Researcher: How does an antibody grip a surface where oily side chains lie among charged ones, covering the first without stranding the second away from water? The target is an anti-sigma factor antagonist from Candidatus Kryptonia, and the binder is an Fv with heavy (HC) and light (LC) chains, each numbered sequentially.

Target: MAKREREKNFDVEIEEKNSVKVLNLRGYLDAYTSLKFEEVMKKLVEGGSYKLVVNMKNLSYISSAGFGVFMAFVDEVRKNGGDIKFCCLSKKIDEIFELLGFKHIFSVLNSENEAIKSFEKVRVKNVKGRKK

Starting Fv: VH: DVQLQESGPSLVKPSQTLSLTCSVTGDSRHSPLWSWIRKFPGNRLEYMGYVLSSRFTLYNPSLKSRISITRDTSKNQYYLDLNSVTTEDTATYYCANLFLEYWGQGTLVTVSA VL: DIVLTQSPATLSVTPGNSVSLSCRASQSVRDFLHWYQQKSHESPRLLIKYATILESGIPSRFSGSGSGTDFTLSINSVETEDFGMYFCQQFNDSVRTFGGGTKLEIK

The predicted pose of the binder on its target:
């Protein structure tokens, strides 16, 4: 009932879909919990995962340190041909992204599927027997 | 742990440019998302702006024609330039992170003839 | 600009008593409001974020309430280390502003 009695939790659940790592964030990404999240990002990037979608649907809070984790890895990810893309922002977090100019740096998409699809290469179909 | 250290002149003459440096050391997770704030005599605080990246800065409109906030990523340093200062720019200048959760020690700058 | 009006300007209190500090915004800032403490010769310290969320490491005797235009910082059983300046700060838009402050002093 009292706010003091609520436990602040942070979790990240990682899925792979179509060669994209989807990071499902939950809870509070603050100065304390960002330490755990930084280690997760480090393992992903060192392991060669460069196509990253951050799903913000269940994220309740993000601090300066939380944003900083994404800024710390984005250059390395992009240097390796990837990107960090965000989706499913709450109205409040979306407004914070807008006010702080984060949409000038990162792609923000409406849905997870849209974000995953944005990493797909353009495919040229070869029709059987059609060669010049 | 993150350490913030403001540096620069403590005395600046009117019409000159006030130039300050915020040096950021320690934990890399605190990224280059740093703001400048000032506190006037009489305890009035004013948010000045921040630099997000080389592509984006955000300035208080009241300072927009005079202020420049830049960064040197190789040195992890943030620079405040305030042009054409007057005695009304006398204040303690702070750097802080994006949401002002953690502030530097501050540096007093006096603008006087 | 969104004006934040803090009252009272000065609040004298005997340690052990409880106090409430007011911050009123000229227009709605939703819950995009933070509270800071600044003691003499120190930098501002974040106490309450988003009107009601206690910052990690801040004593539980501090609490925040309100939304929209009317906000309150409460200190239950003031301790001697609590004396100093208190500021509210809004970030509902890109032009972030601070209140004029409330000085909490020993009675």
């Amino acid at each position: 009932m009292a706010k003091r009695e609520r436990e602040k939790n942070f979790d990240v659940e990682i899925e792979e879909k179509n060669s994209v790592k989807v990071l499902n964030l939950r809870g509070y990404l603050d100065a304390y919990t960002s330490l755990k999240f930084e280690e997760v990002m480090k393992k992903l990037v060192e392991g060669g995962s460069y196509k990253l979608v951050v799903n913000m649907k269940n994220l309740s809070y993000i601090s300066s340190a939380g944003f900083g984790v994404f800024m710390a890895f984005v250059d390395e990810v992009r240097k390796n041909g990837g990107d960090i893309k965000f989706c499913c922002l709450s109205k409040k977090i979306d407004e914070i992204f807008e006010l702080l100019g984060f949409k000038h740096i990162f792609s923000v998409l409406n849905s997870e599927n849209e974000a995953i699809k944005s990493f797909e290469k353009v495919r040229v179909k070869n029709v059987k027997g059609r060669k010049k | 742990d993150v350490q913030l250290q403001e540096s620069g002149p403590s005395l600046v003459k009117p019409s000159q440019t006030l130039s300050l440096t915020c040096s950021v050391t320690g934990d890399s997770r605190h990224s280059p998302l740093w703001s400048w704030i000032r506190k006037f005599p009489g305890n009035r605080l004013e948010y000045m702006g921040y630099v997000l990246s080389s592509r984006f800065t955000l300035y208080n409109p009241s300072l927009k024609s005079r202020i420049s906030i830049t960064r040197d990523t190789s040195k992890n340093q943030y620079y405040l330039d305030l042009n054409s200062v007057t005695t009304e720019d006398t204040a303690t200048y702070y750097c802080a992170n994006l949401f002002l959760e953690y502030w530097g020690q501050g540096t007093l700058v006096t603008v006087s003839a | 600009d969104i004006v934040l009006t803090q009252s009272p300007a000065t609040l004298s209190v005997t340690p052990g008593n409880s106090v409430s500090l007011s911050c009123r915004a000229s227009q709605s800032v939703r819950d995009f409001l933070h509270w800071y403490q600044q003691k003499s010769h120190e930098s501002p310290r974040l106490l309450i974020k988003y009107a009601t969320i206690l910052e990690s490491g801040i004593p539980s005797r501090f609490s925040g309430s309100g939304s929209g235009t009317d906000f309150t910082l409460s200190i239950n059983s003031v301790e001697t280390e609590d004396f100093g300046m208190y500021f509210c700060q809004q970030f509902n838009d890109s032009v972030r502003t601070f209140g004029g402050g409330t000085k909490l002093e020993i009675k």

Modeller: Every structure and outcome here comes from prediction, and none from laboratory measurement. In the starting model, HC loops cover the target's F67, M71, L100 and F102, while the LC meets its Y61, K92, E95 and I96. Each round is compared with the parent, the best design so far.

Researcher: What happens with HC R29G, HC F56H and LC T52S?

Modeller: The variant is a poorer predicted binder, with no reliable placement on the target. In the parent, HC R29 forms a salt bridge with target E38, and HC F56 rests against target L100, G101 and H104, while LC T52 has no consistent contact. Glycine cannot make that bridge and histidine is more polar, but their effects cannot be separated.

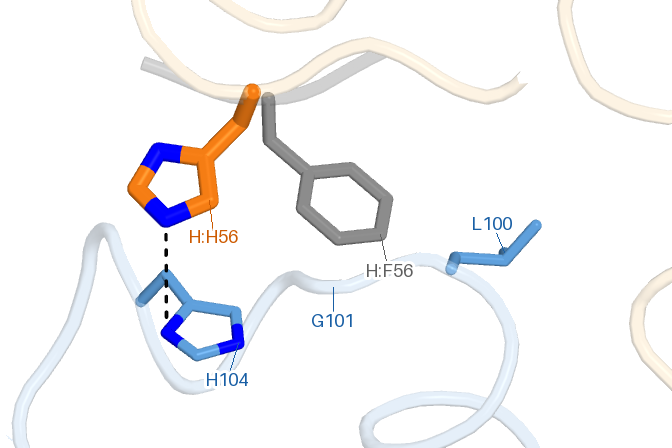
HC F56H beside target L100, G101 and H104, with the old side chain gray, the new one orange and the target's residues blue. Dashes in these pictures mark polar contacts in a single prediction; the text goes by what most predictions agree on, which may be fewer bonds.

Researcher: And HC L52I with LC I53M?

Modeller: That gives a far better predicted binder, which becomes the parent. HC I52 keeps target F102 and I105 but drops the leucine's contacts with M71 and G101, and HC F56 leaves target L100. LC 53 goes from grazing target K8 and Y28 to lying against Y28 and Y61. Flexible methionine may suit those aromatic rings, though neither substitution is tested alone here.

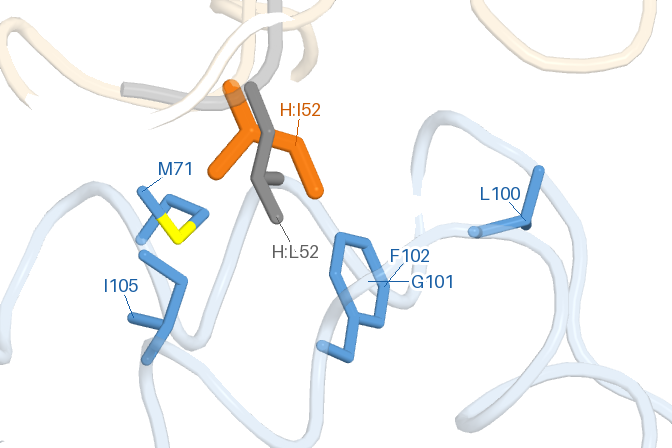
HC L52I among target M71, G101, F102 and I105.

Researcher: What about HC L98E, HC F99N and LC S56A?

Modeller: This is a much poorer predicted binder, and its position is uncertain. The parent's HC L98 and F99 together cover target F67, I96, L100 and F102, and both make backbone hydrogen bonds to target S64. Putting a carboxylate and an amide against that greasy patch probably costs hydration with little return. LC S56 has no regular contact to lose.

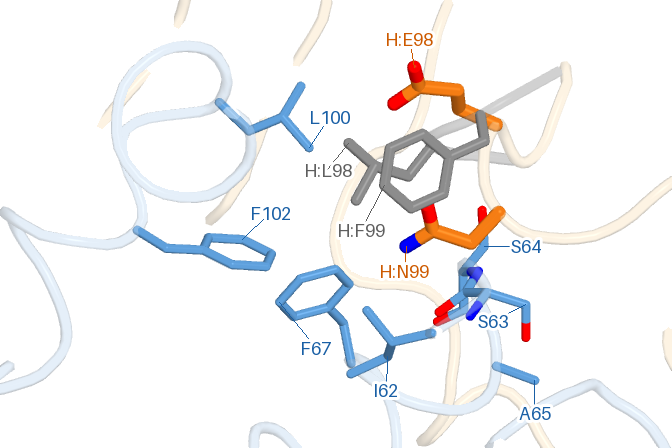
HC L98E and F99N laid onto the parent's pose, near target S64, F67, L100 and F102.

Researcher: How do HC Y50D and HC I52L fare?

Modeller: They make a poorer predicted binder. HC Y50 lies against target L100 and hydrogen-bonds to its backbone, whereas the short aspartate makes no lasting contact. HC L52 holds target I105 but loses F102. Elsewhere, HC H30 leaves target E38 and HC L33 leaves M71, which a new hydrogen bond from HC N97 to target S64 apparently cannot offset.

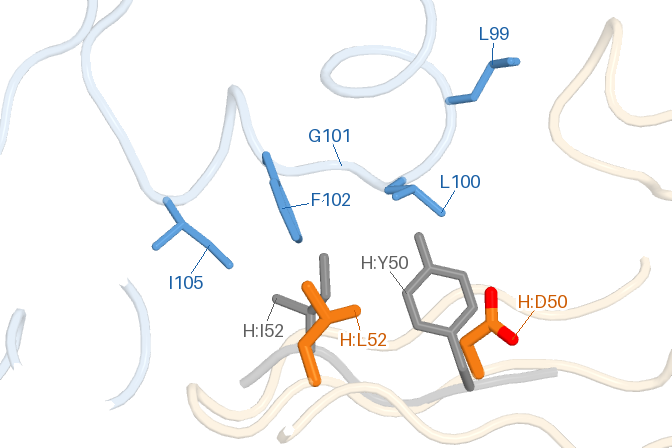
HC Y50D and I52L near target L100, F102 and I105.

Researcher: Suppose we take HC Y50F, LC K49Y and LC D93T.

Modeller: The result is a far poorer predicted binder, without a dependable pose. Phenylalanine lacks the HC Y50 hydroxyl, and the framework residue LC K49, which touches and hydrogen-bonds to target Y61, gives way to a bulky ring. LC D93 only brushes target L99. Polar contacts on both chains are at stake, so no single substitution can take the blame.

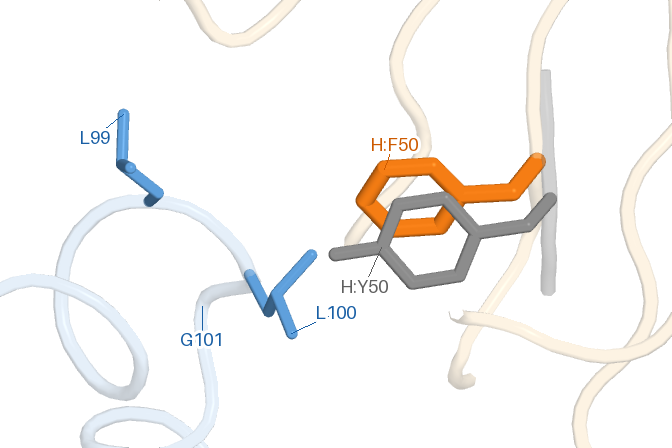
HC Y50F beside target L99, L100 and G101.

Researcher: What do HC L98K and LC F32L do?

Modeller: They produce a much poorer predicted binder that has no trustworthy docking position. HC L98 normally sits against target S64, L100 and F102, and a positive charge there is plausibly as unwelcome as a negative one. LC F32 spans target K92, E95, I96 and L99, a stretch that leucine may cover less well.

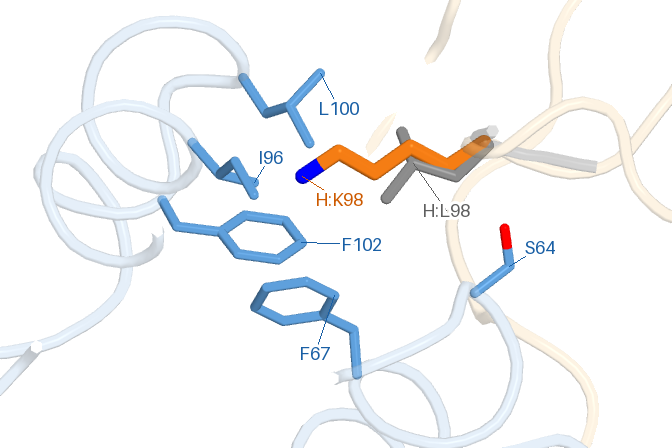
HC L98K laid onto the parent's pose, by target S64, L100 and F102.

Researcher: And HC Y50W with HC F56H?

Modeller: The pair gives a comparable predicted binder, and the parent stays. HC W50 still rests on target L100, without the backbone hydrogen bond. HC 56 trades target G101 and H104 for I105, and HC L98 loses target F102. So that hydrogen bond seems dispensable in this combination, perhaps because the larger ring compensates.

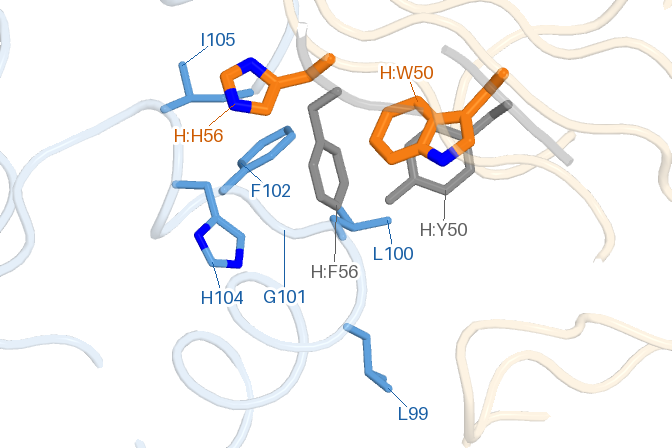
HC Y50W and F56H near target L100, G101, H104 and I105.

Researcher: What comes of HC Y50K, HC I52V and LC F32W?

Modeller: A poorer predicted binder. HC K50 reaches target L100 but lacks both the ring and the hydrogen bond. HC V52 keeps target F102 and I105 with a smaller side chain, and LC W32 keeps target E95, I96 and L99 but gives up K92. Several modest losses may be adding up.

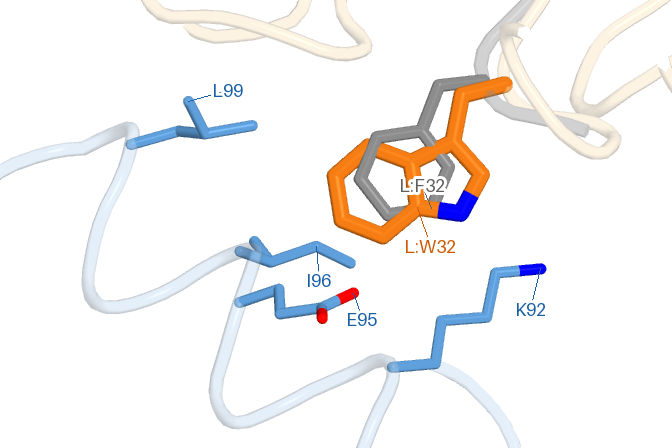
LC F32W by target K92, E95, I96 and L99.

Researcher: How about HC R29I, HC F99L and LC F91L?

Modeller: This one is a better predicted binder and takes over as parent. HC R29 has no stable contact at this stage, whereas I29 leans on target E38. HC L99 keeps target S63, L100 and the backbone bond to S64, but no longer packs against S64, F67 or I96. LC 91 skims target L99 either way. HC H30 also loses packing on target E38, and HC L98 on S64, so the contacts do not readily explain the gain.

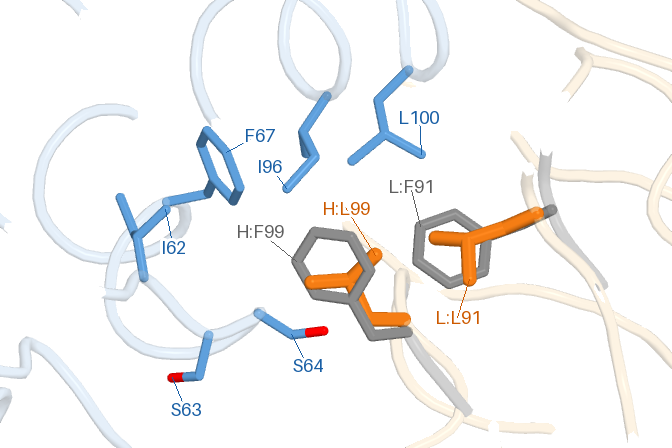
HC F99L and LC F91L, with target S63, S64, F67, I96 and L100.

Researcher: What is the effect of HC P32W and HC I52L?

Modeller: The design is a far poorer predicted binder, with no convincing pose. In this parent, HC P32 and I52 both touch target M71, and I52 also meets F102 and I105. Tryptophan may crowd the site or reshape the loop. Leucine at HC 52 again accompanies a setback, though again with another substitution.

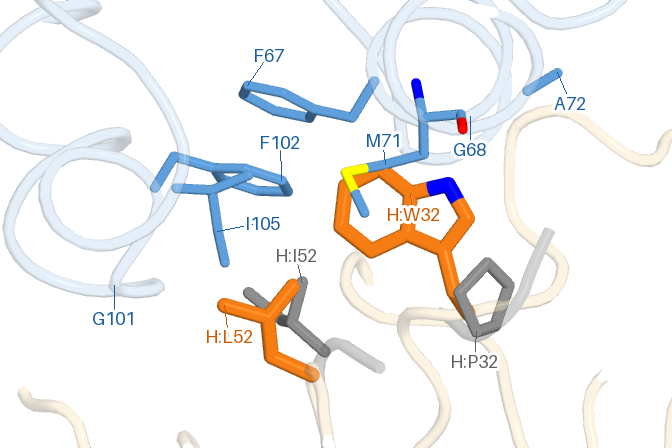
HC P32W and I52L laid onto the parent's pose, near target M71, F102 and I105.

Researcher: And Y50L in both HC and LC?

Modeller: That is a much poorer predicted binder, which the model cannot place with confidence. HC Y50 supplies packing and a hydrogen bond at target L100, while LC Y50 lies across target Y61, K92 and I96. Leucine is hydrophobic too, but probably lacks the reach and flat face needed at one or both sites.

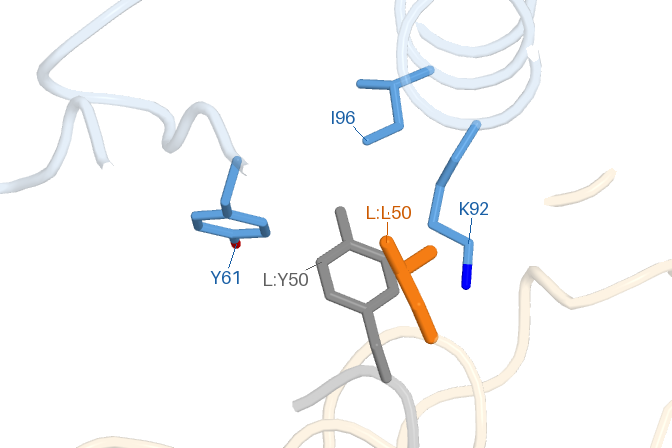
LC Y50L beside target Y61, K92 and I96.

Researcher: Where do HC S31D and LC D31E leave us?

Modeller: With a poorer predicted binder. LC D31 forms a salt bridge with target K92, which the longer glutamate hardly touches, suggesting that geometry matters as well as charge. HC 31 goes from grazing target G68 to grazing S64, A65 and G68, none of which offers the aspartate a positive partner.

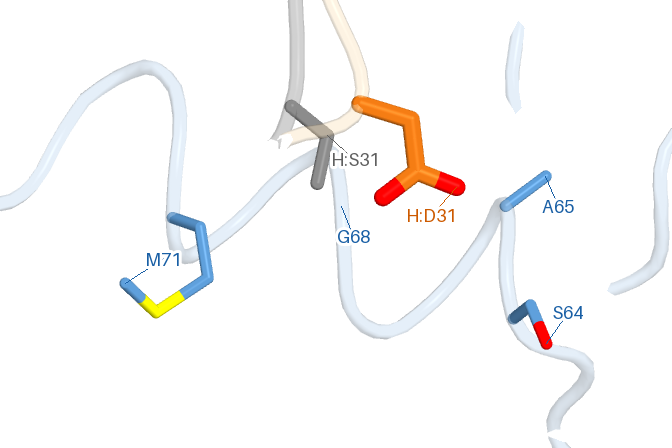
HC S31D near target S64, A65 and G68.

Researcher: What about LC D93S and LC S94K?

Modeller: Together they yield a better predicted binder, and both are carried forward. Each position only skirts target L99, before and after, so direct contacts offer no explanation. A more positive loop might suit the region around target E95, but that is conjecture.

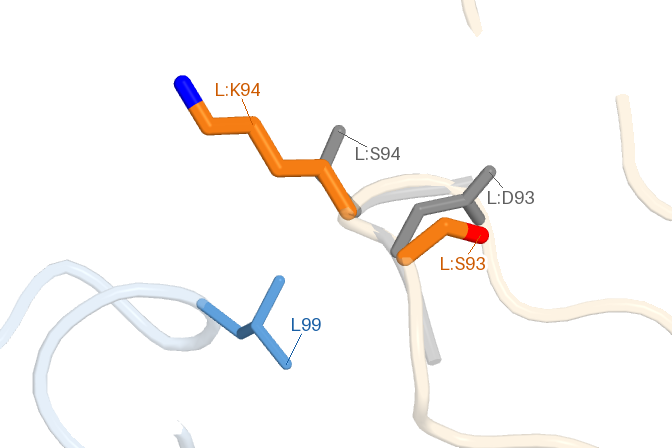
LC D93S and S94K beside target L99.

Researcher: How does the parent respond to HC I29R and HC P32R?

Modeller: It becomes neither a better nor a poorer predicted binder, and neither substitution is kept. HC R29 retains packing on target E38, adds L35 and forms a salt bridge with E38. HC R32 retains target M71 and pairs with D75. Such bridges may merely repay the cost of shedding water.

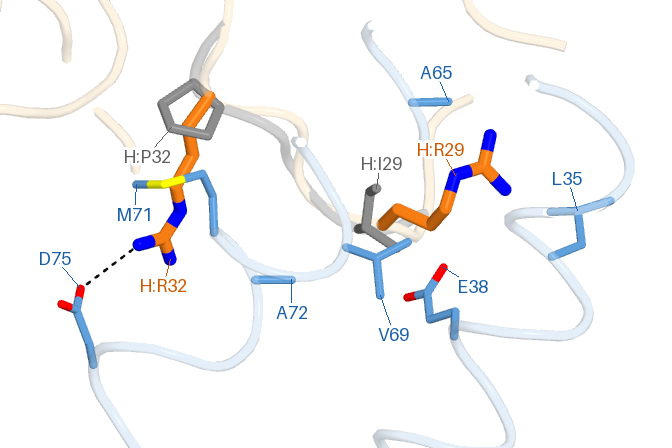
HC I29R and P32R with target L35, E38, M71 and D75.

Researcher: And HC P32R with LC N92K?

Modeller: This is a similar predicted binder, so the parent stands. HC 32 moves from target M71 to A72, and LC 92 shifts its faint contact from target L99 to E95. LC K94 gains packing on target L99 as LC F32 loses it. LC R30 loses packing on target E95 and nears the like charge of K91. These changes appear to balance.

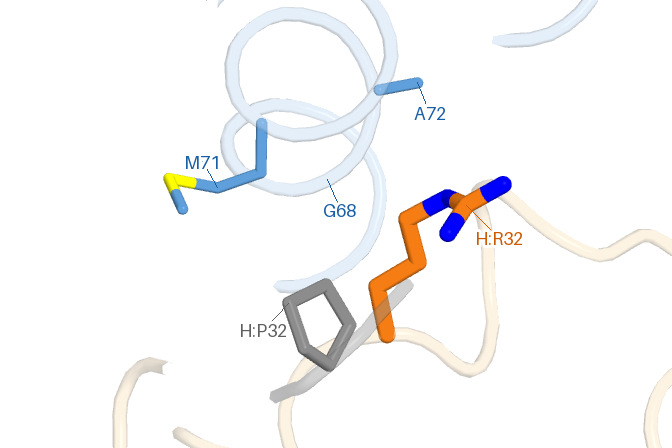
HC P32R near target G68, M71 and A72.

Researcher: What happens with HC I29R and HC L58N?

Modeller: The variant is about as good a predicted binder as the parent, and is not adopted. Where HC I29 packs against target E38, arginine only brushes E38 and A72, so its salt bridge is not dependable. HC 58 stays in marginal contact with target L99.

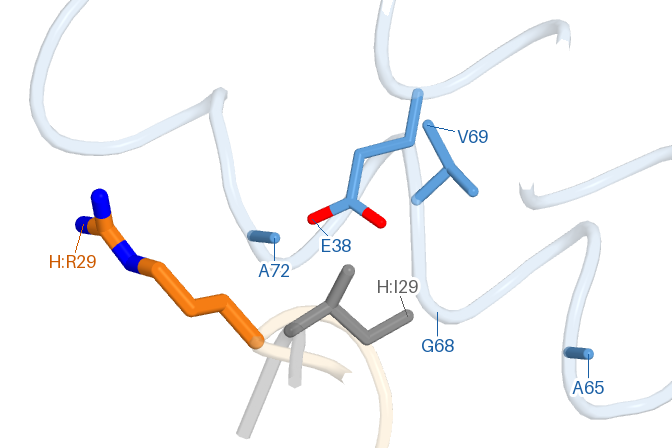
HC I29R near target E38 and A72.

Researcher: Which design is best overall?

Modeller: The one carrying HC R29I, L52I and F99L with LC I53M, F91L, D93S and S94K. It is a far better predicted binder than the start, and its interface is modelled with confidence.

Final Fv: VH: DVQLQESGPSLVKPSQTLSLTCSVTGDSIHSPLWSWIRKFPGNRLEYMGYVISSRFTLYNPSLKSRISITRDTSKNQYYLDLNSVTTEDTATYYCANLLLEYWGQGTLVTVSA VL: DIVLTQSPATLSVTPGNSVSLSCRASQSVRDFLHWYQQKSHESPRLLIKYATMLESGIPSRFSGSGSGTDFTLSINSVETEDFGMYFCQQLNSKVRTFGGGTKLEIK

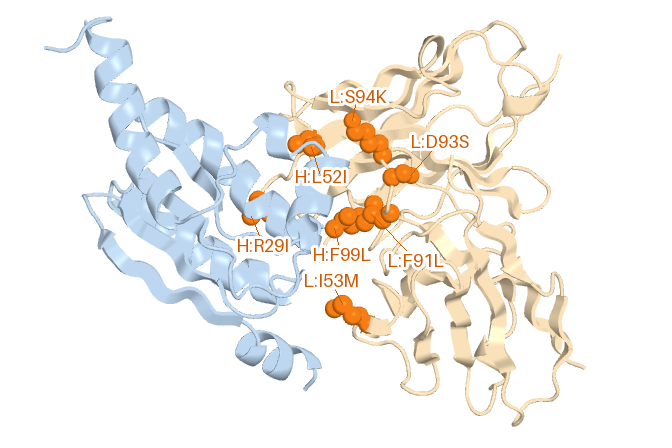
The whole final complex, with the target pale blue, the binder pale orange and side chains that differ from the start as orange spheres.

Researcher: So what does this target want from a binder?

Modeller: The predictions favor hydrophobic cover for target F67, M71, L100, F102 and I105, supplied by HC L33, I52, L98 and L99. They favor tyrosine at HC 50 against target L100, with tryptophan tolerated in one combination. Target S64 takes hydrogen bonds from HC E101 and the backbone of HC 98 and 99.

On the LC, they favor aromatic F32 and Y50 over target K92 and I96, K49 and M53 against target Y61, and salt bridges from R30 to target E95 and D31 to target K92.

Since substitutions come in groups, the warnings are inferences. Avoid charge at HC 98, a polar residue at HC 99, nonaromatic residues at HC 50, tryptophan at HC 32 and a longer acid at LC 31. Extra salt bridges at the rim bring no predicted gain, so keeping the hydrophobic center well covered comes first.